# A minibinder against a Streptomyces PucR family transcriptional regulator

Target sequence (possibly a single domain of the regulator): MSAVDEQAAAPTAPAAEDPIDVGTIEATIAAALRSGTSSMHAGEIVDLERMLRGHIALLLPSARQAAERLWRGGIDWHRRTARLDGIERQTRQGLGDSTFSGLVQVQLLARDCLWLLDEYTMRVAP

Starting binder, 66 residues: SREQRRLFRQLGRLADRFEDPDEELPRFVARVGPEGREKAAAFYRWARGNRRVPRFARVLRRVFGS

Folding the sequences together gives this model.
């Protein structure tokens, strides 16, 4: 779904675009999940990390808003809030001092981004 | 070392993200090359010795074990 009817941010761009480009985020996640130390240069890892952080930053506010609609005494609220806090902490980690450590960070961000994207698409699915 | 402990914590977080560690962990190890495999094996020995990843001990034994 690429409809622009879901987001206030879409009106700041007069084009009829979905402000969350699911296809682009899926492509970034897929590239990150395929990645390995023999198939990637250090620059590619930096680029993937930057893109994943941007995608996560785009998805997090709506995930936080959805979680705030849950009952705060419930298990679901606590589980989701802890998960979202963990994702924020993960985005603040660096790539470390080796290609392998950078790949580990990219893998973590990709999986966090995938979880956020899956939650987003479930919320907007008919 | 401090860098190694940081990496081991990150690897533990990654292992926790696997929905099916029996399938996903061997696939990840296959992609990381010889130096990555050495670091992953060091993580396995550290985790086994400290019981920090008991849920994944069977999978880690299958990949790095004996």
């Amino acid at each position: 779904m690429s409809a622009v009817d879901e987001q206030a941010a879409a009106p700041t761009a007069p084009a009829a675009e979905d402000p969350i480009d699911v296809g682009t985020i899926e492509a970034t996640i897929a590239a990150a999940l395929r990645s390995g130390t023999s198939s990637m240069h250090a620059g590619e890892i930096v680029d993937l990390e930057r893109m994943l952080r941007g995608h996560i930053a785009l998805l997090l506010p709506s995930a936080r808003q959805a979680a705030e609609r849950l009952w705060r005494g419930g298990i679901d609220w606590h589980r989701r809030t802890a998960r979202l806090d963990g994702i924020e902490r993960q985005t603040r980690q660096g790539l470390g001092d080796s290609t392998f450590s950078g790949l580990v960070q990219v893998q973590l961000l990709a999986r966090d981004c995938l979880w956020l994207l899956d939650e987003y698409t479930m919320r907007v699915a008919p | 070392s401090r860098e190694q402990r940081r990496l081991f914590r990150q690897l533990g977080r990654l292992a926790d993200r696997f929905e099916d560690p029996d399938e996903e962990l061997p696939r990840f190890v296959a992609r990381v090359g010889p130096e990555g495999r050495e670091k992953a094996a060091a993580f396995y020995r550290w985790a086994r010795g400290n019981r920090r990843v008991p849920r994944f001990a069977r999978v880690l034994r299958r990949v790095f074990g004996s």

The site centred on a target helix carrying Phe100, Val104 and Leu108, bordered by polar residues including Gln90, Asp97, Arg111 and Asp112. The binder met it with three helices and their connecting loops. All structures and effects described here came from a computational model and remain unverified by experiment.

Mutations refer to the binder. Each variant was built on and compared with the incumbent, the best design up to that point.

## Helix 1 at the hydrophobic patch

With Glu3Leu and Leu11Ala, much predicted affinity was lost. The model could not place this variant reliably. In helix 1, Glu3 had sat near the like-charged target Asp97, while Leu11 had covered target Phe100 and Val104. Alanine may have been too short to bury them.

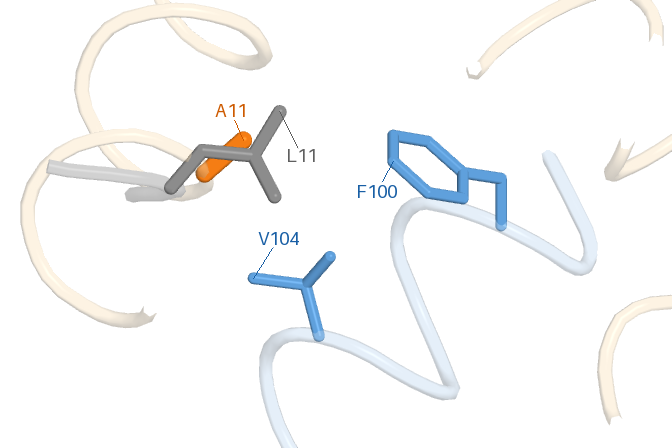
Leu11Ala beside target Phe100 and Val104, with the old side chain gray, the new one orange and target residues blue. The close-ups each come from a single predicted structure, whose polar contacts are dashed; some don't hold up in repeat predictions, and the text doesn't count them.

Glu3Val with Leu7Phe was predicted to reduce binding sharply. Val3 only grazed target Asp97, and Phe7 added target Val104 to leucine's contacts with Phe100 and Ser101. However, binder Leu11 lost target Phe100 and binder Arg13 lost target Leu108, suggesting that the helix sat less snugly.

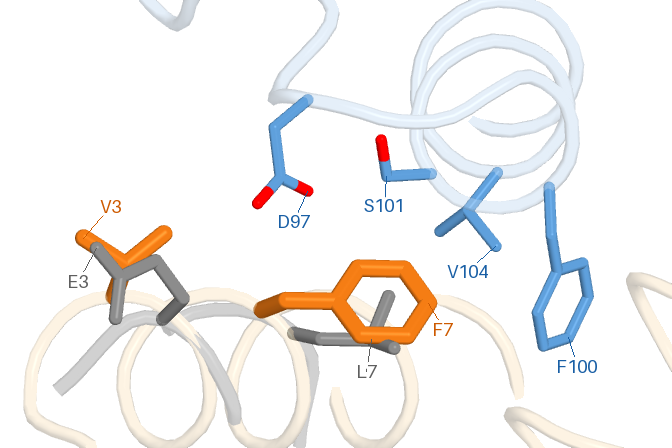
Leu7Phe and Glu3Val with target Asp97, Phe100, Ser101 and Val104.

## The polar border and neighbouring positions

For Arg17His with Glu24Asp, the modelled consequence was a large loss of complex formation. No dependable pose emerged. Arg17 in helix 1 had formed a salt bridge with target Asp112, as had Glu24 in helix 2 with target Arg111. Aspartate keeps the charge but may have lacked the reach.

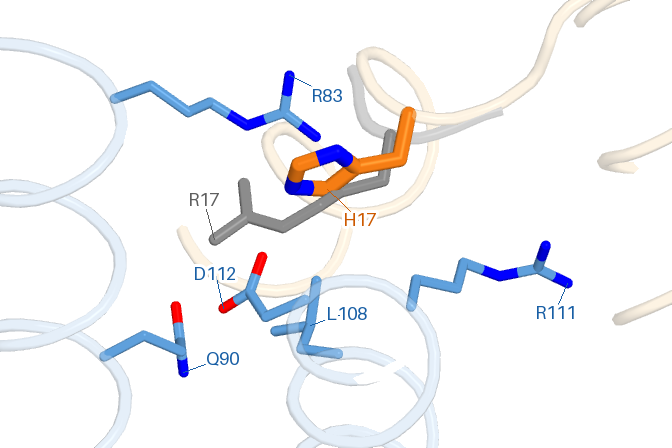
Arg17His with target Gln90, Leu108, Arg111 and Asp112.

In the Arg13Ile, Arg17Trp and Val32His variant, predicted recognition was far poorer than in the incumbent. Both arginines had rested on target Leu108, and loop residue Val32 on target Phe100. Their replacements changed charge, bulk and polarity together, and the uncertain pose left the cause unresolved.

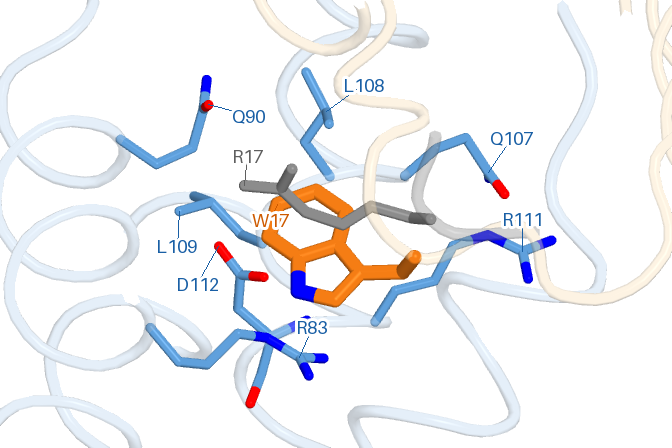
Arg17Trp, laid onto the incumbent's pose, near target Leu108, Arg111 and Asp112.

Gln10Glu with Phe18Ile had much lower predicted affinity. Gln10 in helix 1 had hydrogen-bonded to target Gln90 and Gln105, and Phe18, in the following loop, had leaned on target Arg111. No reliable pose was found, but glutamate's charge and lack of a side-chain donor could have disrupted that network.

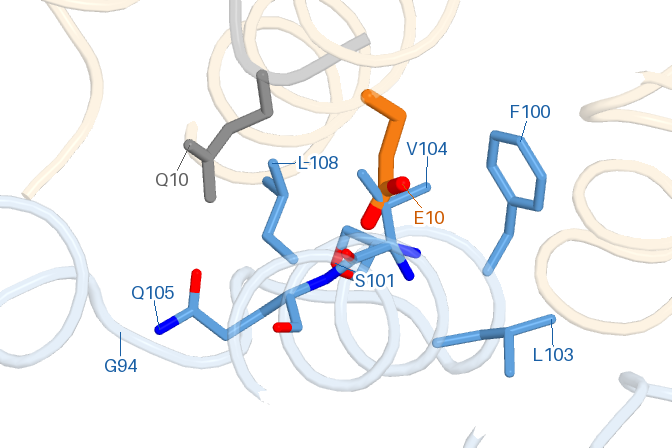
Gln10Glu, laid onto the incumbent's pose, near target Val104, Gln105 and Leu108.

The Leu7Val and Phe18Gln variant fell far short of the incumbent in modelled binding. It could not be docked with confidence. Shorter valine may have withdrawn from target Phe100 and Ser101, while glutamine offered target Arg111 less nonpolar surface.

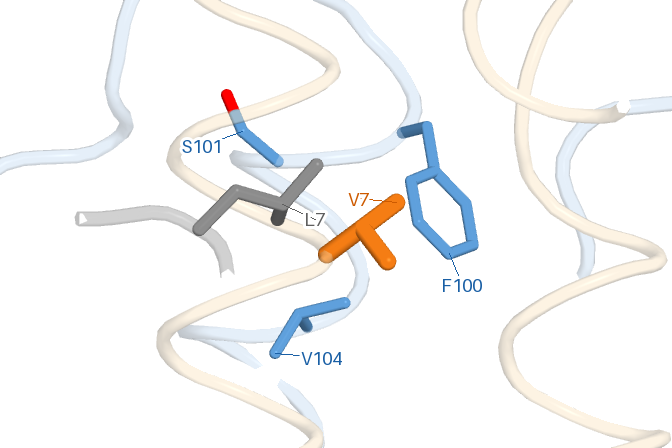
Leu7Val, laid onto the incumbent's pose, with target Phe100, Ser101 and Val104.

As a result of Gln10Tyr and Glu24Tyr, predicted affinity dropped steeply. The pose was again uncertain. Tyrosine could not supply Glu24's salt bridge to target Arg111, and probably fitted poorly between the target glutamines at binder position 10.

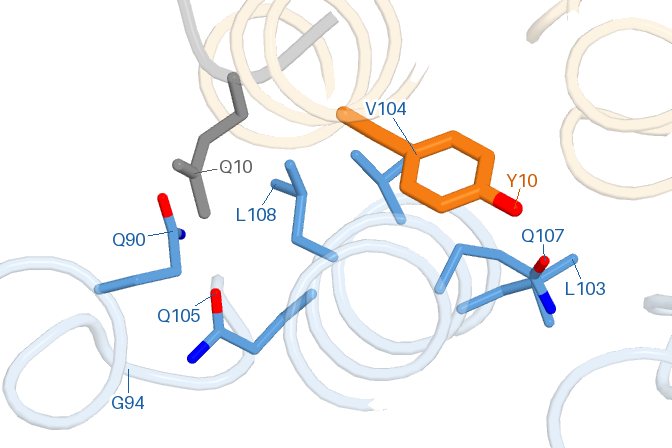
Gln10Tyr, laid onto the incumbent's pose, near target Gln90, Gln105 and Leu108.

## Helices 2 and 3 and the rim of the patch

The predicted call for Gln10Asn, Arg13His and Arg31Trp was reduced binding. Asn10 kept target Gln90 but exchanged Gln105 for Gln93, and His13 only brushed target Leu108. In helix 2, Arg31 had hydrogen-bonded to target Gln107 and the backbone of Leu33, Ser35 and Thr37. Trp31 instead lay against target Met40 and Leu103, packing that may not have repaid the lost bonds.

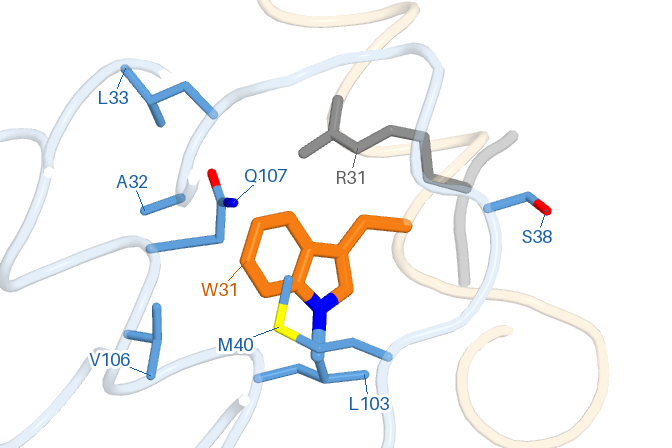
Arg31Trp with target Leu33, Met40, Leu103 and Gln107.

Phe18Met, Val32Leu and Lys39Gln brought a large predicted gain in complex formation. Met18 kept the contact with target Arg111, and Leu32 the one with target Phe100. In helix 3, Lys39 had hydrogen-bonded to target Ser98 and touched Phe100, whereas Gln39 bonded to the backbone of target Thr99 and Phe100. Binder Ala40 also reached that ring. Better anchoring there was plausible, though no mutation was tested alone. All three were carried forward.

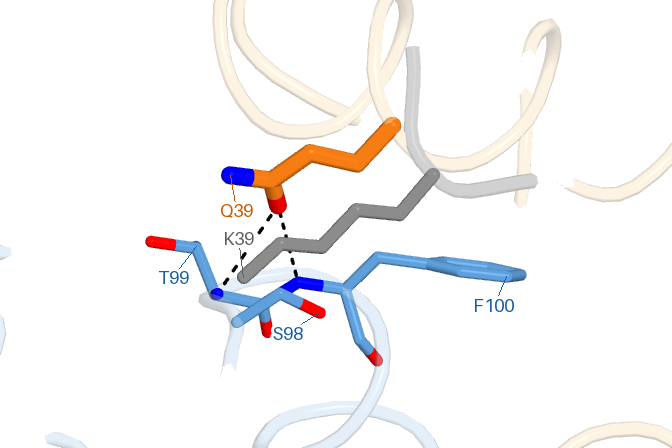
Lys39Gln, with the old binder laid onto the new pose, beside target Ser98, Thr99 and Phe100.

With Arg13Pro and Gln39Lys, modelled recognition was much poorer than in the new incumbent. Lys39 touched target Phe100 but lacked glutamine's backbone bonds. Arg13 had contributed little contact, but proline probably distorted helix 1, where Gln10 lost its bond to target Gln90. Either mutation could have been responsible.

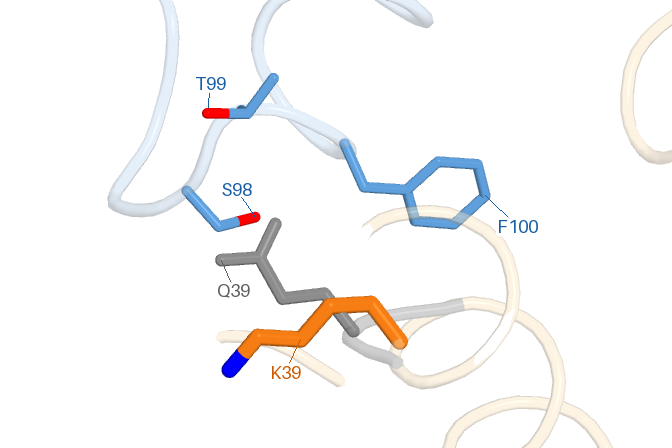
Gln39Lys with target Ser98, Thr99 and Phe100.

Predicted affinity for Met18Gln with Arg31Val was far lower. No trustworthy pose was obtained. Glutamine again replaced a nonpolar partner of target Arg111. Arg31 had only skimmed the target loop around Ser35 in this incumbent, so its contacts explained little.

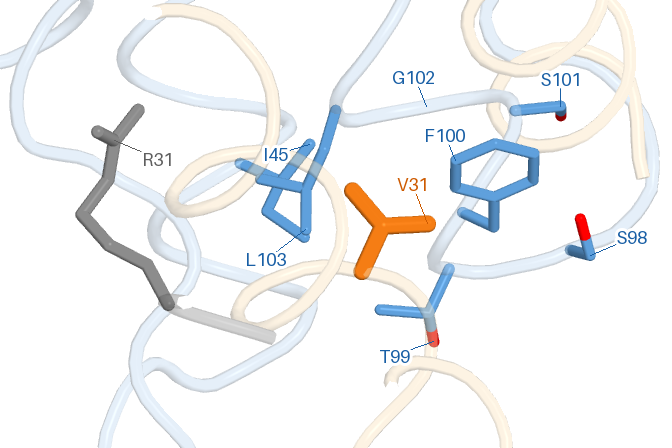
Arg31Val, laid onto the incumbent's pose, with target Thr99, Phe100 and Leu103.

Leu7His with Arg13Trp greatly underperformed the incumbent in predicted binding. His7 hydrogen-bonded to target Ser98 and kept Phe100, but gave up Ser101 and Val104. Trp13 settled on target Gln90 and Leu108, while binder Gln10 traded its bonds with target Gln90 and Gln105 for Ser101. The new contacts apparently did not compensate.

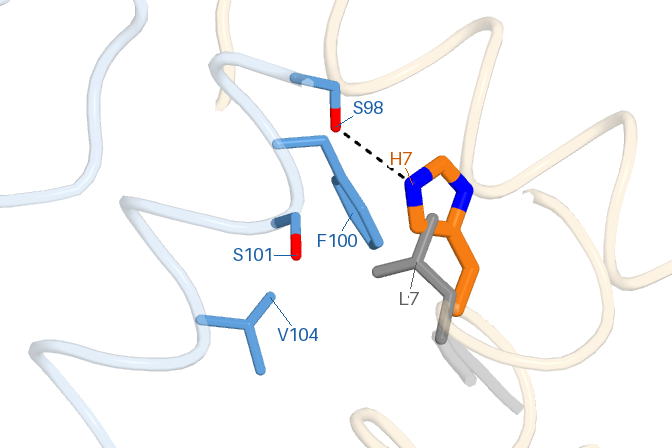
Leu7His with target Ser98, Phe100, Ser101 and Val104.

Leu32Phe and Gly36Leu cost a great deal of predicted affinity. Phe32 added target Leu103 to its Phe100 contact, and Leu36 in helix 3 pressed on the ring that glycine had hardly reached. Meanwhile, binder Leu11 lost target Val104 and binder Arg6 lost its bond to the target Gly94 backbone. The added bulk may have displaced helix 1.

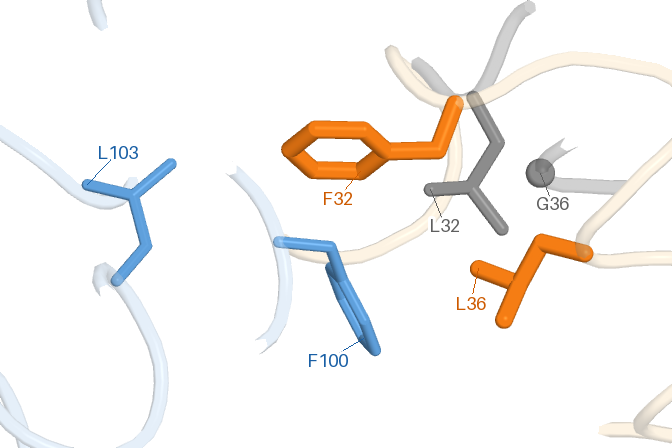
Leu32Phe and Gly36Leu, with the old binder laid onto the new pose, beside target Phe100 and Leu103.

Gly36Glu with Asn50Glu was predicted to enhance binding. Glu36 rested against target Thr99, and binder Gln39 gained packing on target Phe100, suggesting a better-fitting rim. Binder position 50, in a loop, made no lasting target contact before or after, though an indirect contribution remained possible. Both mutations joined the incumbent.

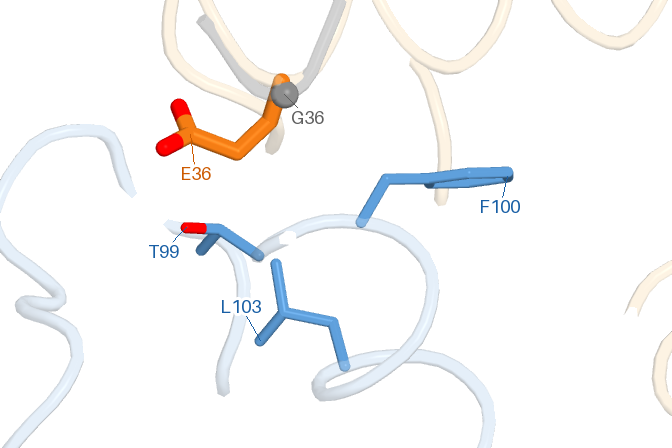
Gly36Glu with target Thr99, Phe100 and Leu103.

## The charged ends of the site

Glu3Arg with Glu24Arg led to a predicted loss in complex formation. Arg3 turned the like-charge pairing with target Asp97 into a salt bridge, but Arg24 lost the bridge to target Arg111 and found no stable partner. Binder Gln10 also left target Gln90 and Gln105. These losses seemed to outweigh the new ion pair.

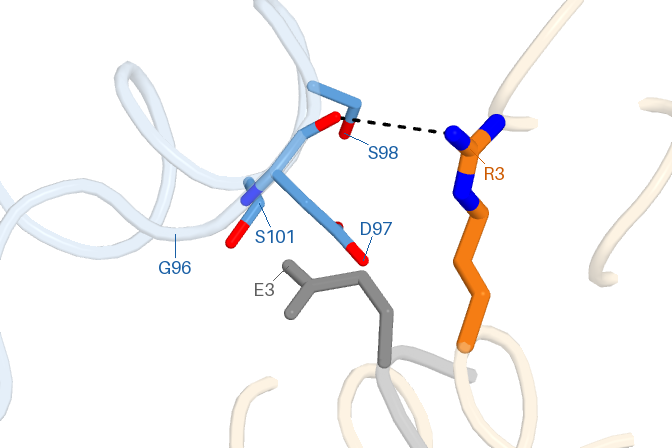
Glu3Arg with target Gly96, Asp97, Ser98 and Ser101.

In the Arg17Leu and Ser66Arg variant, predicted recognition improved over the incumbent. Arg17 had bridged to target Asp112 but also lay near the positive target Arg83. Leu17 simply packed on target Arg111, while binder Arg13 engaged target Gln90, Leu108 and Asp112, itself approaching Arg83. One arginine may have suited this spot better than two. Terminal Arg66 had no persistent target contact, and its share was unknown. Both mutations were kept.

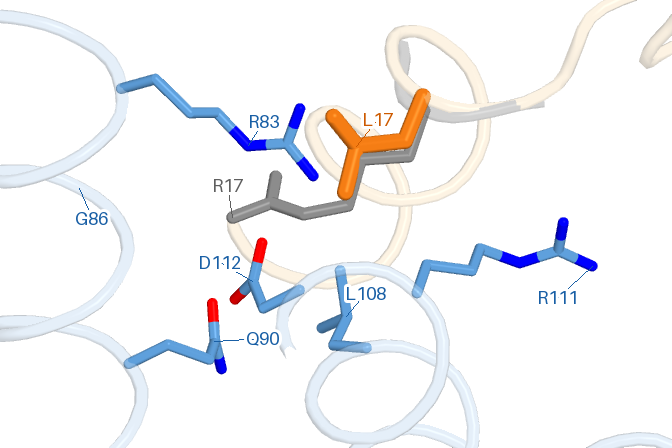
Arg17Leu with target Arg83, Leu108, Arg111 and Asp112.

## The resulting interface

The best design combined Arg17Leu, Phe18Met, Val32Leu, Gly36Glu, Lys39Gln, Asn50Glu and Ser66Arg. Its interface was modelled confidently, with predicted binding far above that of the start.

Final sequence: SREQRRLFRQLGRLADLMEDPDEELPRFVARLGPEEREQAAAFYRWARGERRVPRFARVLRRVFGR

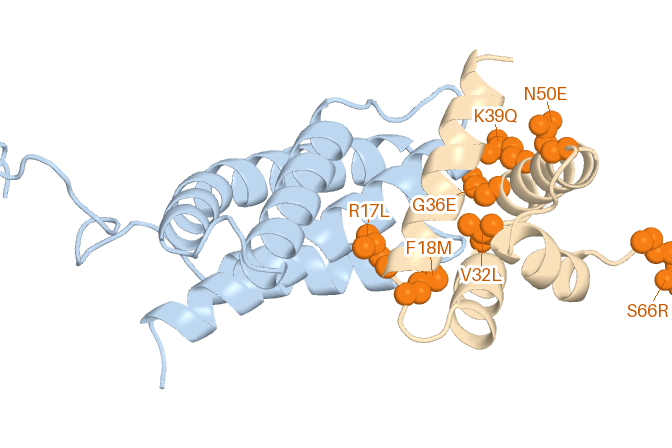
The final complex, with the target pale blue, the binder pale orange and side chains that differ from the start as orange spheres.

## What the target wants

The predictions favored enclosing target Phe100 and Val104 with nonpolar side chains: binder Leu7, Leu11, Phe28, Leu32, Ala40 and Phe43. Binder Leu14 extended this surface over target Leu108, with Leu17 and Met18 against target Arg111.

Around that core, they favored polar residues with suitable reach. These were binder Gln10 for target Gln93 and Gln105, Arg13 for Asp112, Glu24 for Arg111, Arg31 for the Leu33–Thr37 backbone, and Gln39 and Glu36 at the Thr99 rim.

Because mutations always came in groups, individual preferences remained tentative. The predictions argued against shrinking binder Leu11, replacing Leu7 or Gln10, giving up the glutamate at 24, putting glutamine at 18 or proline in helix 1, and crowding target Phe100 with large hydrophobic residues at both binder positions 32 and 36.